# Mutation trials on a nanobody against a SirA-like protein

The target was a SirA-like protein from Betaproteobacteria: MNTPTIVDARGMEPPVPFEMAMEAVADLAPGQAVTLLLDRMPHPLFRILDRDGYRYTPTVRDDAVVEVLIERP

The starting nanobody, numbered sequentially along the chain, was: EVQLVESGGGVVQPGGSLRLSCAASGFTIGSSSMYWYRQAAGIERELIASIFSSGFIYYADSVKGRFTISRDNSENTMYLQMNSLRAEDTGLYYCVKPINENYDPLFDNEELHWGQGTLVTVSS

Computed backbone of the complex, before any changes:
């Protein structure tokens, strides 16, 4: 069963958001995606994703939650 | 006053090894997350290894399996053991500490203490 994977790192103490994000990215197969839920915009993450060839789409919700869709092409 | 002093850089042939040291003062190294960044000519600084106070360790894909980060709290020193060096590992290597202990590498680079850097050159 292929369902969208949600990784929720909101409210976590450092470095848990980094750990959760890196584990989620490492688990992506080509053509798969994961959505991260975060408290803030993760600009440094975007640099890592760009370097490693991932596609990402950040969205800020009305409740200020930052969603980042990460896709491995 | 926080100070980070890198040493151990040098010229080495491909396949060789180097061990970088970062001597810390002004804080207890074991109570802080610590990072290694590198900068090759014409490229932005990149995070290549992290060791957190929790014990979590991160390596960038480009160095995983070849580099080992560690620290010796009794010497207040962090290390980077670099094995199987390649030409693309050439660059200036920085020891880095967050100014704010609530810092997470996912979000913010601007509030960091940087060392002066130690140069690693991998050439035949």

Nothing here was measured; all structures and effects on binding are computed predictions.

## Trial 1: p.Asp104Ile

The mutation p.Asp104Ile left the binder's predicted hold on the target looser than in the starting design. In the binder's CDR3, Asp104 had rested against target Pro14, Pro15, Pro17 and Phe18 and formed a hydrogen bond to the Phe18 backbone. With isoleucine, the binder could not be placed reliably. These nonpolar neighbors might seem to invite a hydrophobic residue, but isoleucine's side chain cannot accept a hydrogen bond, which probably mattered more. The starting design remained the current lead.

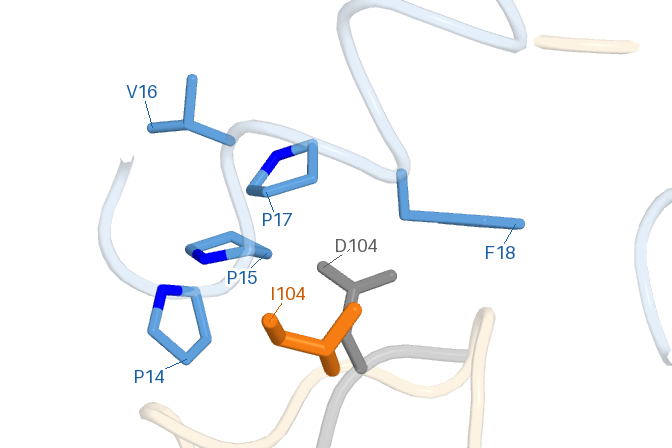
Binder p.Asp104Ile is shown beside target Pro14 through Phe18, with the old side chain gray, the new one orange and target residues blue. In every panel, a dashed line is a polar contact in that particular model; a bond that most other predictions lack is treated as absent in the text.

## Trial 2: p.Phe52Ser

In the prediction, p.Phe52Ser was favorable for binding. Phe52, in the binder's CDR2, had leaned on target Pro15 and Phe18. Serine gave up that packing and formed a hydrogen bond with target Glu19. A small hydroxyl paired with a carboxylate apparently suited this spot better than a bulky ring did. The mutation was carried forward in the current lead.

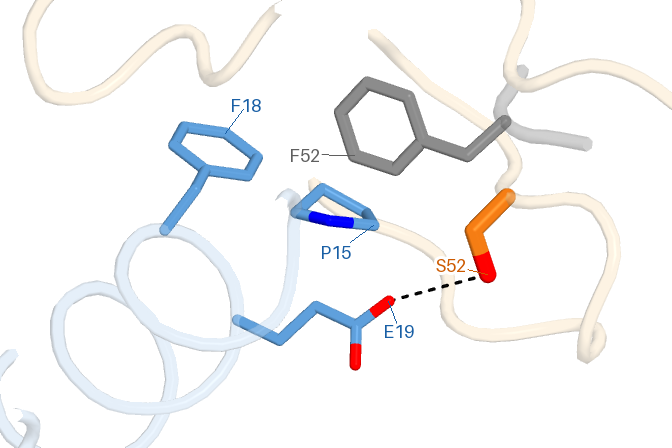
Binder p.Phe52Ser is shown with target Pro15, Phe18 and Glu19.

## Trial 3: p.Phe107Arg

With p.Phe107Arg, predicted binding was greatly diminished. The binder's Phe107, in CDR3, had covered a patch formed by target Pro17, Leu38, Arg40, Met41 and Pro42. The arginine variant had no dependable binding geometry. It probably suffered from putting a charge on a largely nonpolar surface, beside the like charge of target Arg40. The current lead kept Phe107.

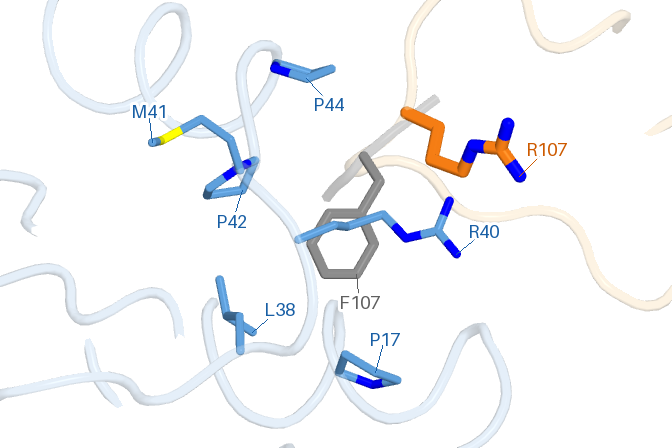
Binder p.Phe107Arg is shown among target Pro17, Leu38, Arg40, Met41, Pro42 and Pro44.

## Trial 4: p.Asn109Pro

The computed effect of p.Asn109Pro on binding was unfavorable. Neither residue at this CDR3 position touched the target consistently, so the contacts did not explain the result. Proline restricts the backbone and removes an amide hydrogen, which may have disturbed the shape of the loop. The mutation was dropped.

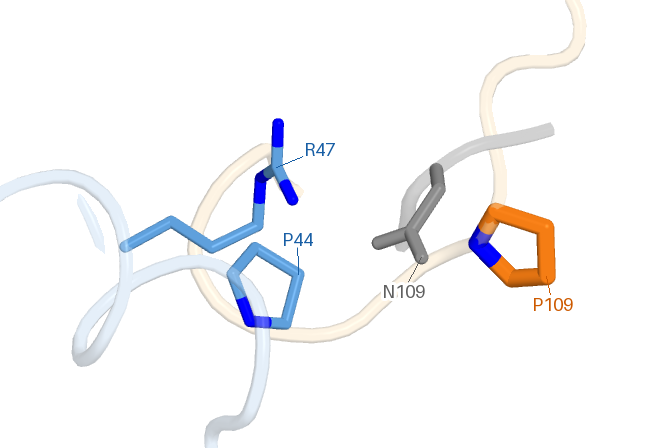
Binder p.Asn109Pro is shown near target Pro44 and Arg47.

## Trial 5: p.Asp104Met

Modelling indicated that p.Asp104Met greatly weakened the interface. The binder's aspartate had fitted against target Pro14, Pro15, Pro17 and Phe18, whereas the methionine variant yielded no trustworthy complex. Methionine is flexible and unbranched, so the earlier loss with isoleucine was unlikely to be only a matter of branching. Both lacked the carboxylate that bonded to the target's Phe18 backbone. Asp104 stayed.

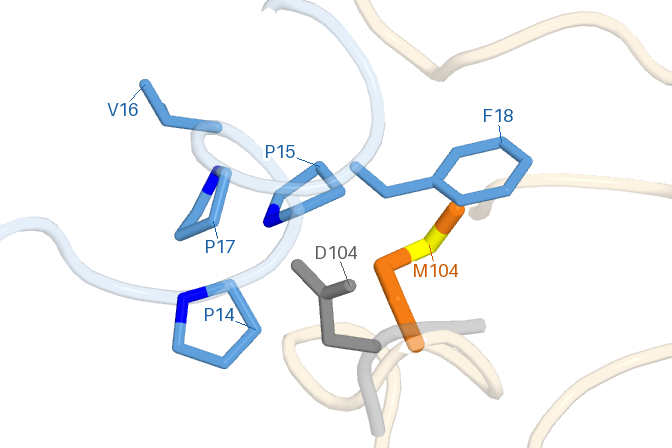
Binder p.Asp104Met is shown alongside target Pro14 through Phe18.

## Trial 6: p.Tyr58Phe

After p.Tyr58Phe, the binder's modelled grip was far looser than that of the current lead. Tyr58, in the binder's CDR2, had contacted target Phe18 and Met22 while hydrogen bonding to target Arg51. Phenylalanine kept the packing but lost the bond, and binder Leu106 picked up a contact with target Pro42.

The two side chains differ only by a hydroxyl, so its link to Arg51 was the likeliest source of the large difference. The current lead retained Tyr58.

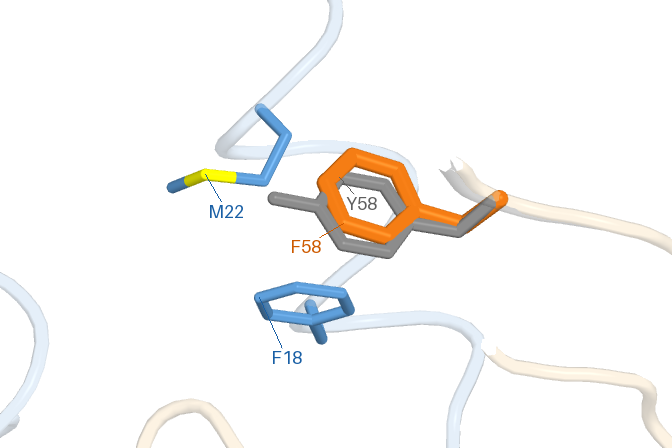
Binder p.Tyr58Phe is shown with target Phe18 and Met22, with the old binder superimposed on the new pose.

## Trial 7: p.Phe107Leu

The mutation p.Phe107Leu was predicted to be unfavorable for binding. Leucine still reached target Pro17, Arg40 and Pro42, and a backbone hydrogen bond to Arg40 appeared, but the ring's contacts with target Leu38 and Met41 were gone. Hydrophobic character alone seemed insufficient here, probably because the smaller side chain spanned less of the patch. The mutation was not kept.

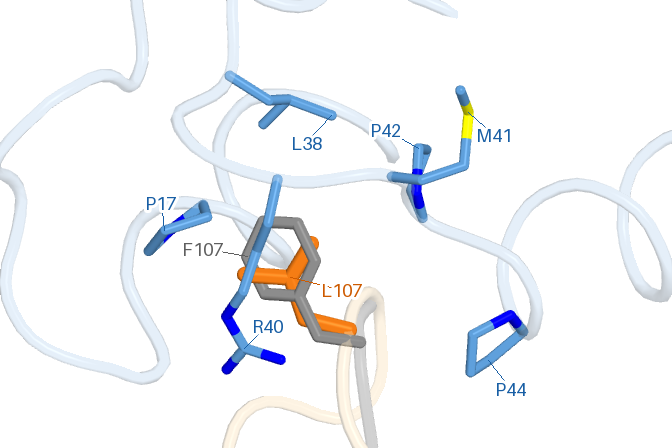
Binder p.Phe107Leu is shown against target Pro17, Leu38, Arg40, Met41, Pro42 and Pro44.

## Trial 8: p.Leu106Tyr

In the p.Leu106Tyr mutant, computed binding fell sharply. Leu106, in the binder's CDR3, had nestled among target Pro17, Phe18, Ala21, Leu38 and Leu45, a hydrophobic pocket well matched to an aliphatic side chain. With tyrosine, the binder's position became uncertain. The longer, rigid ring and its polar tip were plausibly more than the pocket could accommodate. The current lead was unchanged.

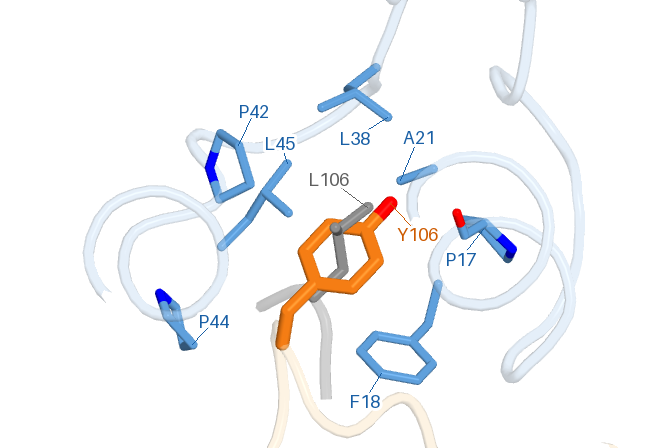
Binder p.Leu106Tyr is shown with target Pro17, Phe18, Ala21, Leu38, Pro42, Pro44 and Leu45.

## Trial 9: p.Phe107Gln

For p.Phe107Gln, the predicted effect on binding was strongly unfavorable. Glutamine touched only target Arg40, abandoning Pro17, Leu38, Met41 and Pro42. The change also spread along CDR3: binder Asp104 lost its packing against target Pro15 and Pro17 and its hydrogen bond to the Phe18 backbone. This suggested that the ring both covered its own patch and helped seat the rest of the loop. Phe107 was retained.

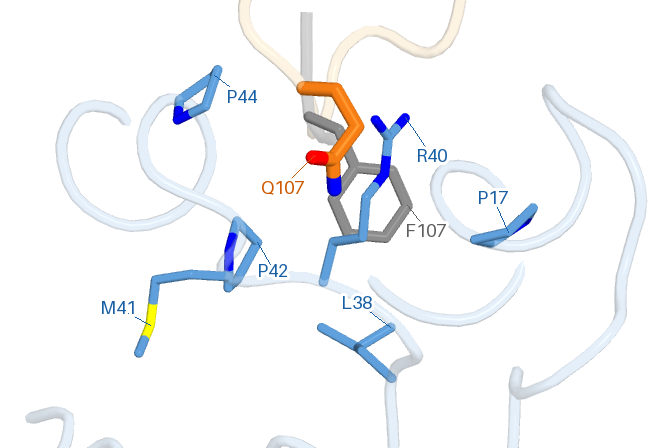
Binder p.Phe107Gln is shown beside target Pro17, Leu38, Arg40, Met41, Pro42 and Pro44.

## Trial 10: p.Pro105Ile

According to the model, p.Pro105Ile strengthened the interface. Both proline and isoleucine at this CDR3 position lay against target Phe18. The new contacts arose in CDR2, where binder Ser54 formed a hydrogen bond to target Glu19 and binder Phe56 reached target Met22 and Glu23.

Freeing the backbone from proline, or changing the shape presented to Phe18, may have let the binder settle closer to that target helix. The mutation joined p.Phe52Ser in the current lead.

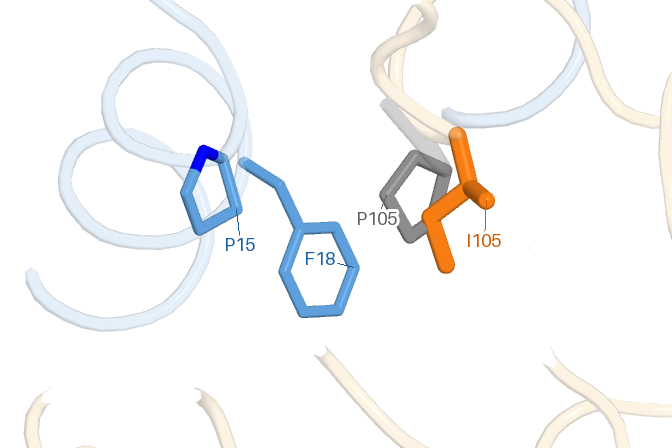
Binder p.Pro105Ile is shown with target Pro15 and Phe18.

## Trial 11: p.Tyr103Val

The mutation p.Tyr103Val made the predicted hold on the target far tighter. This CDR3 residue only grazed target Pro14, both before and after, so direct contacts did not account for the gain. A compact, beta-branched residue might have favored a loop shape that presented binder residues 104 to 107 well, though that remained a guess. Val103 became part of the current lead.

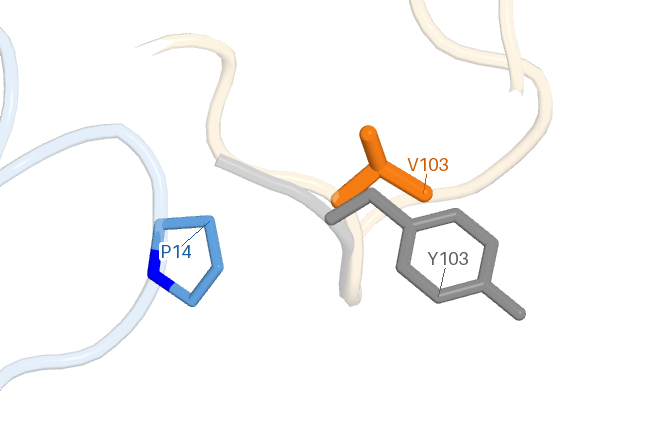
Binder p.Tyr103Val is shown near target Pro14.

## Trial 12: p.Phe56Leu

As modelled, p.Phe56Leu was unfavorable for binding. The binder's Phe56 had stretched along a target helix, over Glu19, Met22 and Glu23. Leucine reached only Glu19, and added packing between binder Ser52 and that same glutamate did not appear to compensate. The broad ring was probably better able to cover the methionine and the nonpolar stems of the glutamates. Phe56 stayed in the current lead.

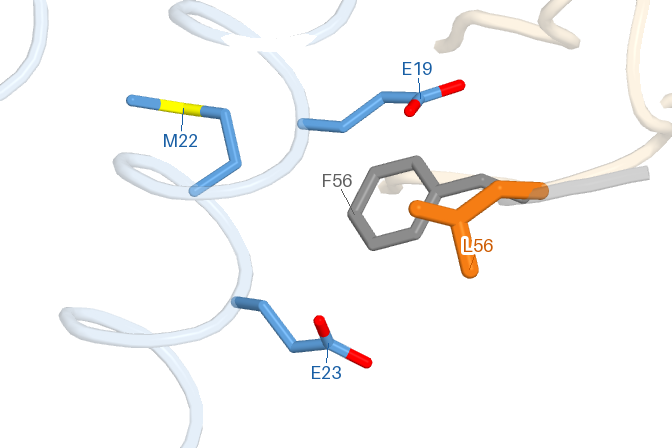
Binder p.Phe56Leu is shown against target Glu19, Met22 and Glu23.

## Trial 13: p.Asp104Leu

With p.Asp104Leu, expected binding was much diminished. In the current lead, Asp104 still contacted target Pro14, Pro15, Pro17 and Phe18 and bonded to the Phe18 backbone. The leucine variant gave no convincing bound arrangement. Leucine roughly resembles aspartate in shape, so this result, together with those for isoleucine and methionine, pointed to a need for polar chemistry. The mutation was discarded.

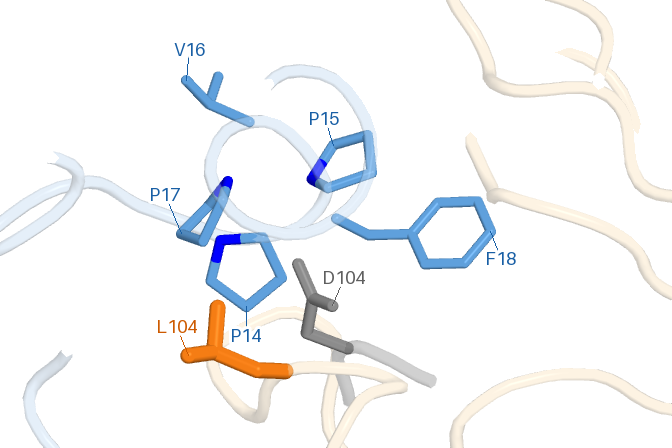
Binder p.Asp104Leu is shown next to target Pro14 through Phe18.

## Trial 14: p.Leu106Tyr

Repeated in a binder now carrying Val103 and Ile105, p.Leu106Tyr had a strongly unfavorable predicted effect on binding. Leucine had still occupied the pocket of target Pro17, Phe18, Ala21, Leu38 and Leu45, and the tyrosine variant again could not be positioned with confidence. The nearby loop changes had apparently made no room for it. Leu106 was kept.

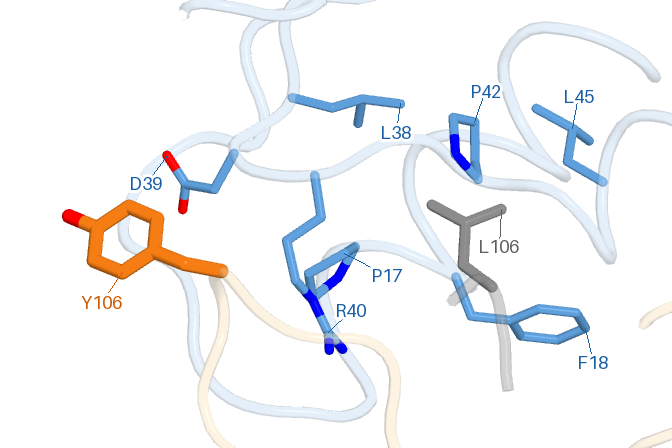
Binder p.Leu106Tyr is overlaid on the earlier design's pose, with target Pro17, Phe18, Leu38, Asp39, Arg40, Pro42 and Leu45.

## Trial 15: p.Phe107Leu

The model indicated that p.Phe107Leu, tried again on the current lead, greatly weakened the interface. Binder Phe107 had contacted target Pro17, Leu38, Arg40 and Pro42, while leucine held only Arg40 and Pro42. Unlike in trial 7, it missed Pro17 and made no backbone hydrogen bond to Arg40, which may explain why the same mutation cost more in this background. It was not carried forward.

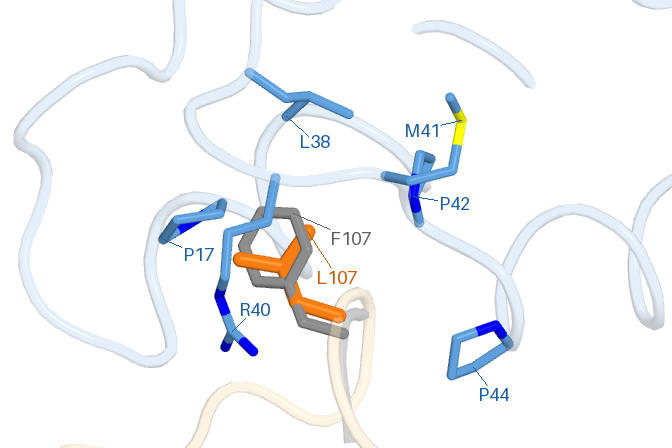
Binder p.Phe107Leu is shown with target Pro17, Leu38, Arg40, Met41, Pro42 and Pro44.

## Trial 16: p.Val103Thr

The mutation p.Val103Thr left the computed hold looser than that of the current lead. Both residues merely brushed target Pro14, so the contacts offered no explanation. Threonine keeps valine's branched shape but swaps a methyl for a hydroxyl. Since tyrosine had also fared worse than valine, the position seemed to prefer a side chain both compact and nonpolar. Val103 remained.

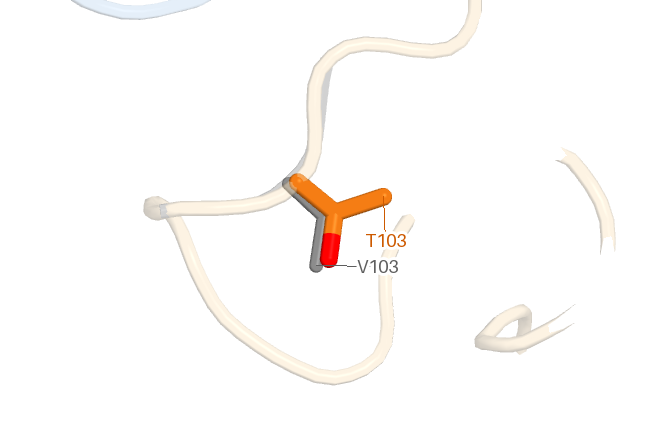
Binder p.Val103Thr is shown with no target residue close enough to be drawn.

## The final design and what the target wants

The best design of the series carried p.Phe52Ser, p.Tyr103Val and p.Pro105Ile. It ranked far above the start in predicted binding, and its interface was modelled with confidence.

Its sequence was: EVQLVESGGGVVQPGGSLRLSCAASGFTIGSSSMYWYRQAAGIERELIASISSSGFIYYADSVKGRFTISRDNSENTMYLQMNSLRAEDTGLYYCVKPINENVDILFDNEELHWGQGTLVTVSS

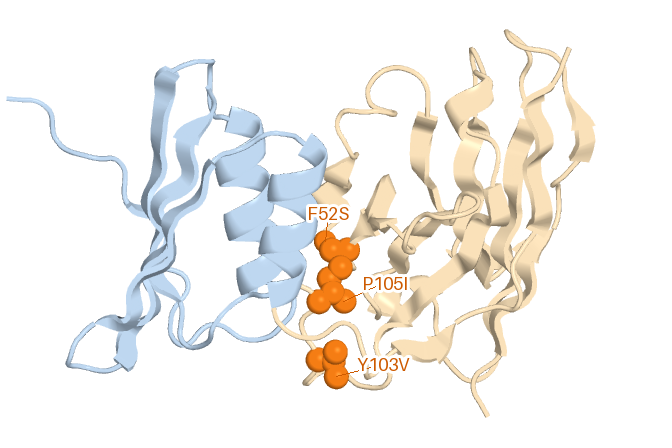
The whole final complex is shown with the target pale blue, the binder pale orange and the side chains that differ from the start as orange spheres.

The predictions favored a binder that surrounded target Phe18 and laid CDR3 across the neighboring nonpolar surface. In that loop, they favored aspartate at 104 to bond to the target's Phe18 backbone, leucine at 106 to fill the hydrophobic pocket, and phenylalanine at 107 to span target Pro17, Leu38, Arg40 and Pro42. Isoleucine at 105 and a compact, nonpolar valine at 103 were also preferred, possibly through their effects on loop shape.

In CDR2, the preferred residues were a small hydrogen bond donor at 52 facing target Glu19, an aromatic ring at 56 over target Met22 and Glu23, and tyrosine at 58 with its hydroxyl reaching target Arg51. The binder's framework added salt bridges from Glu44 to target Arg47 and from Glu46 to target Arg51, although no trial tested them.

The predictions argued against hydrophobic replacements for binder Asp104, tyrosine at 106, smaller or polar substitutes for Phe107, leucine at 56 and loss of the Tyr58 hydroxyl. They also disfavored proline at 109 and tyrosine or threonine at 103, even though those positions made little contact with the target.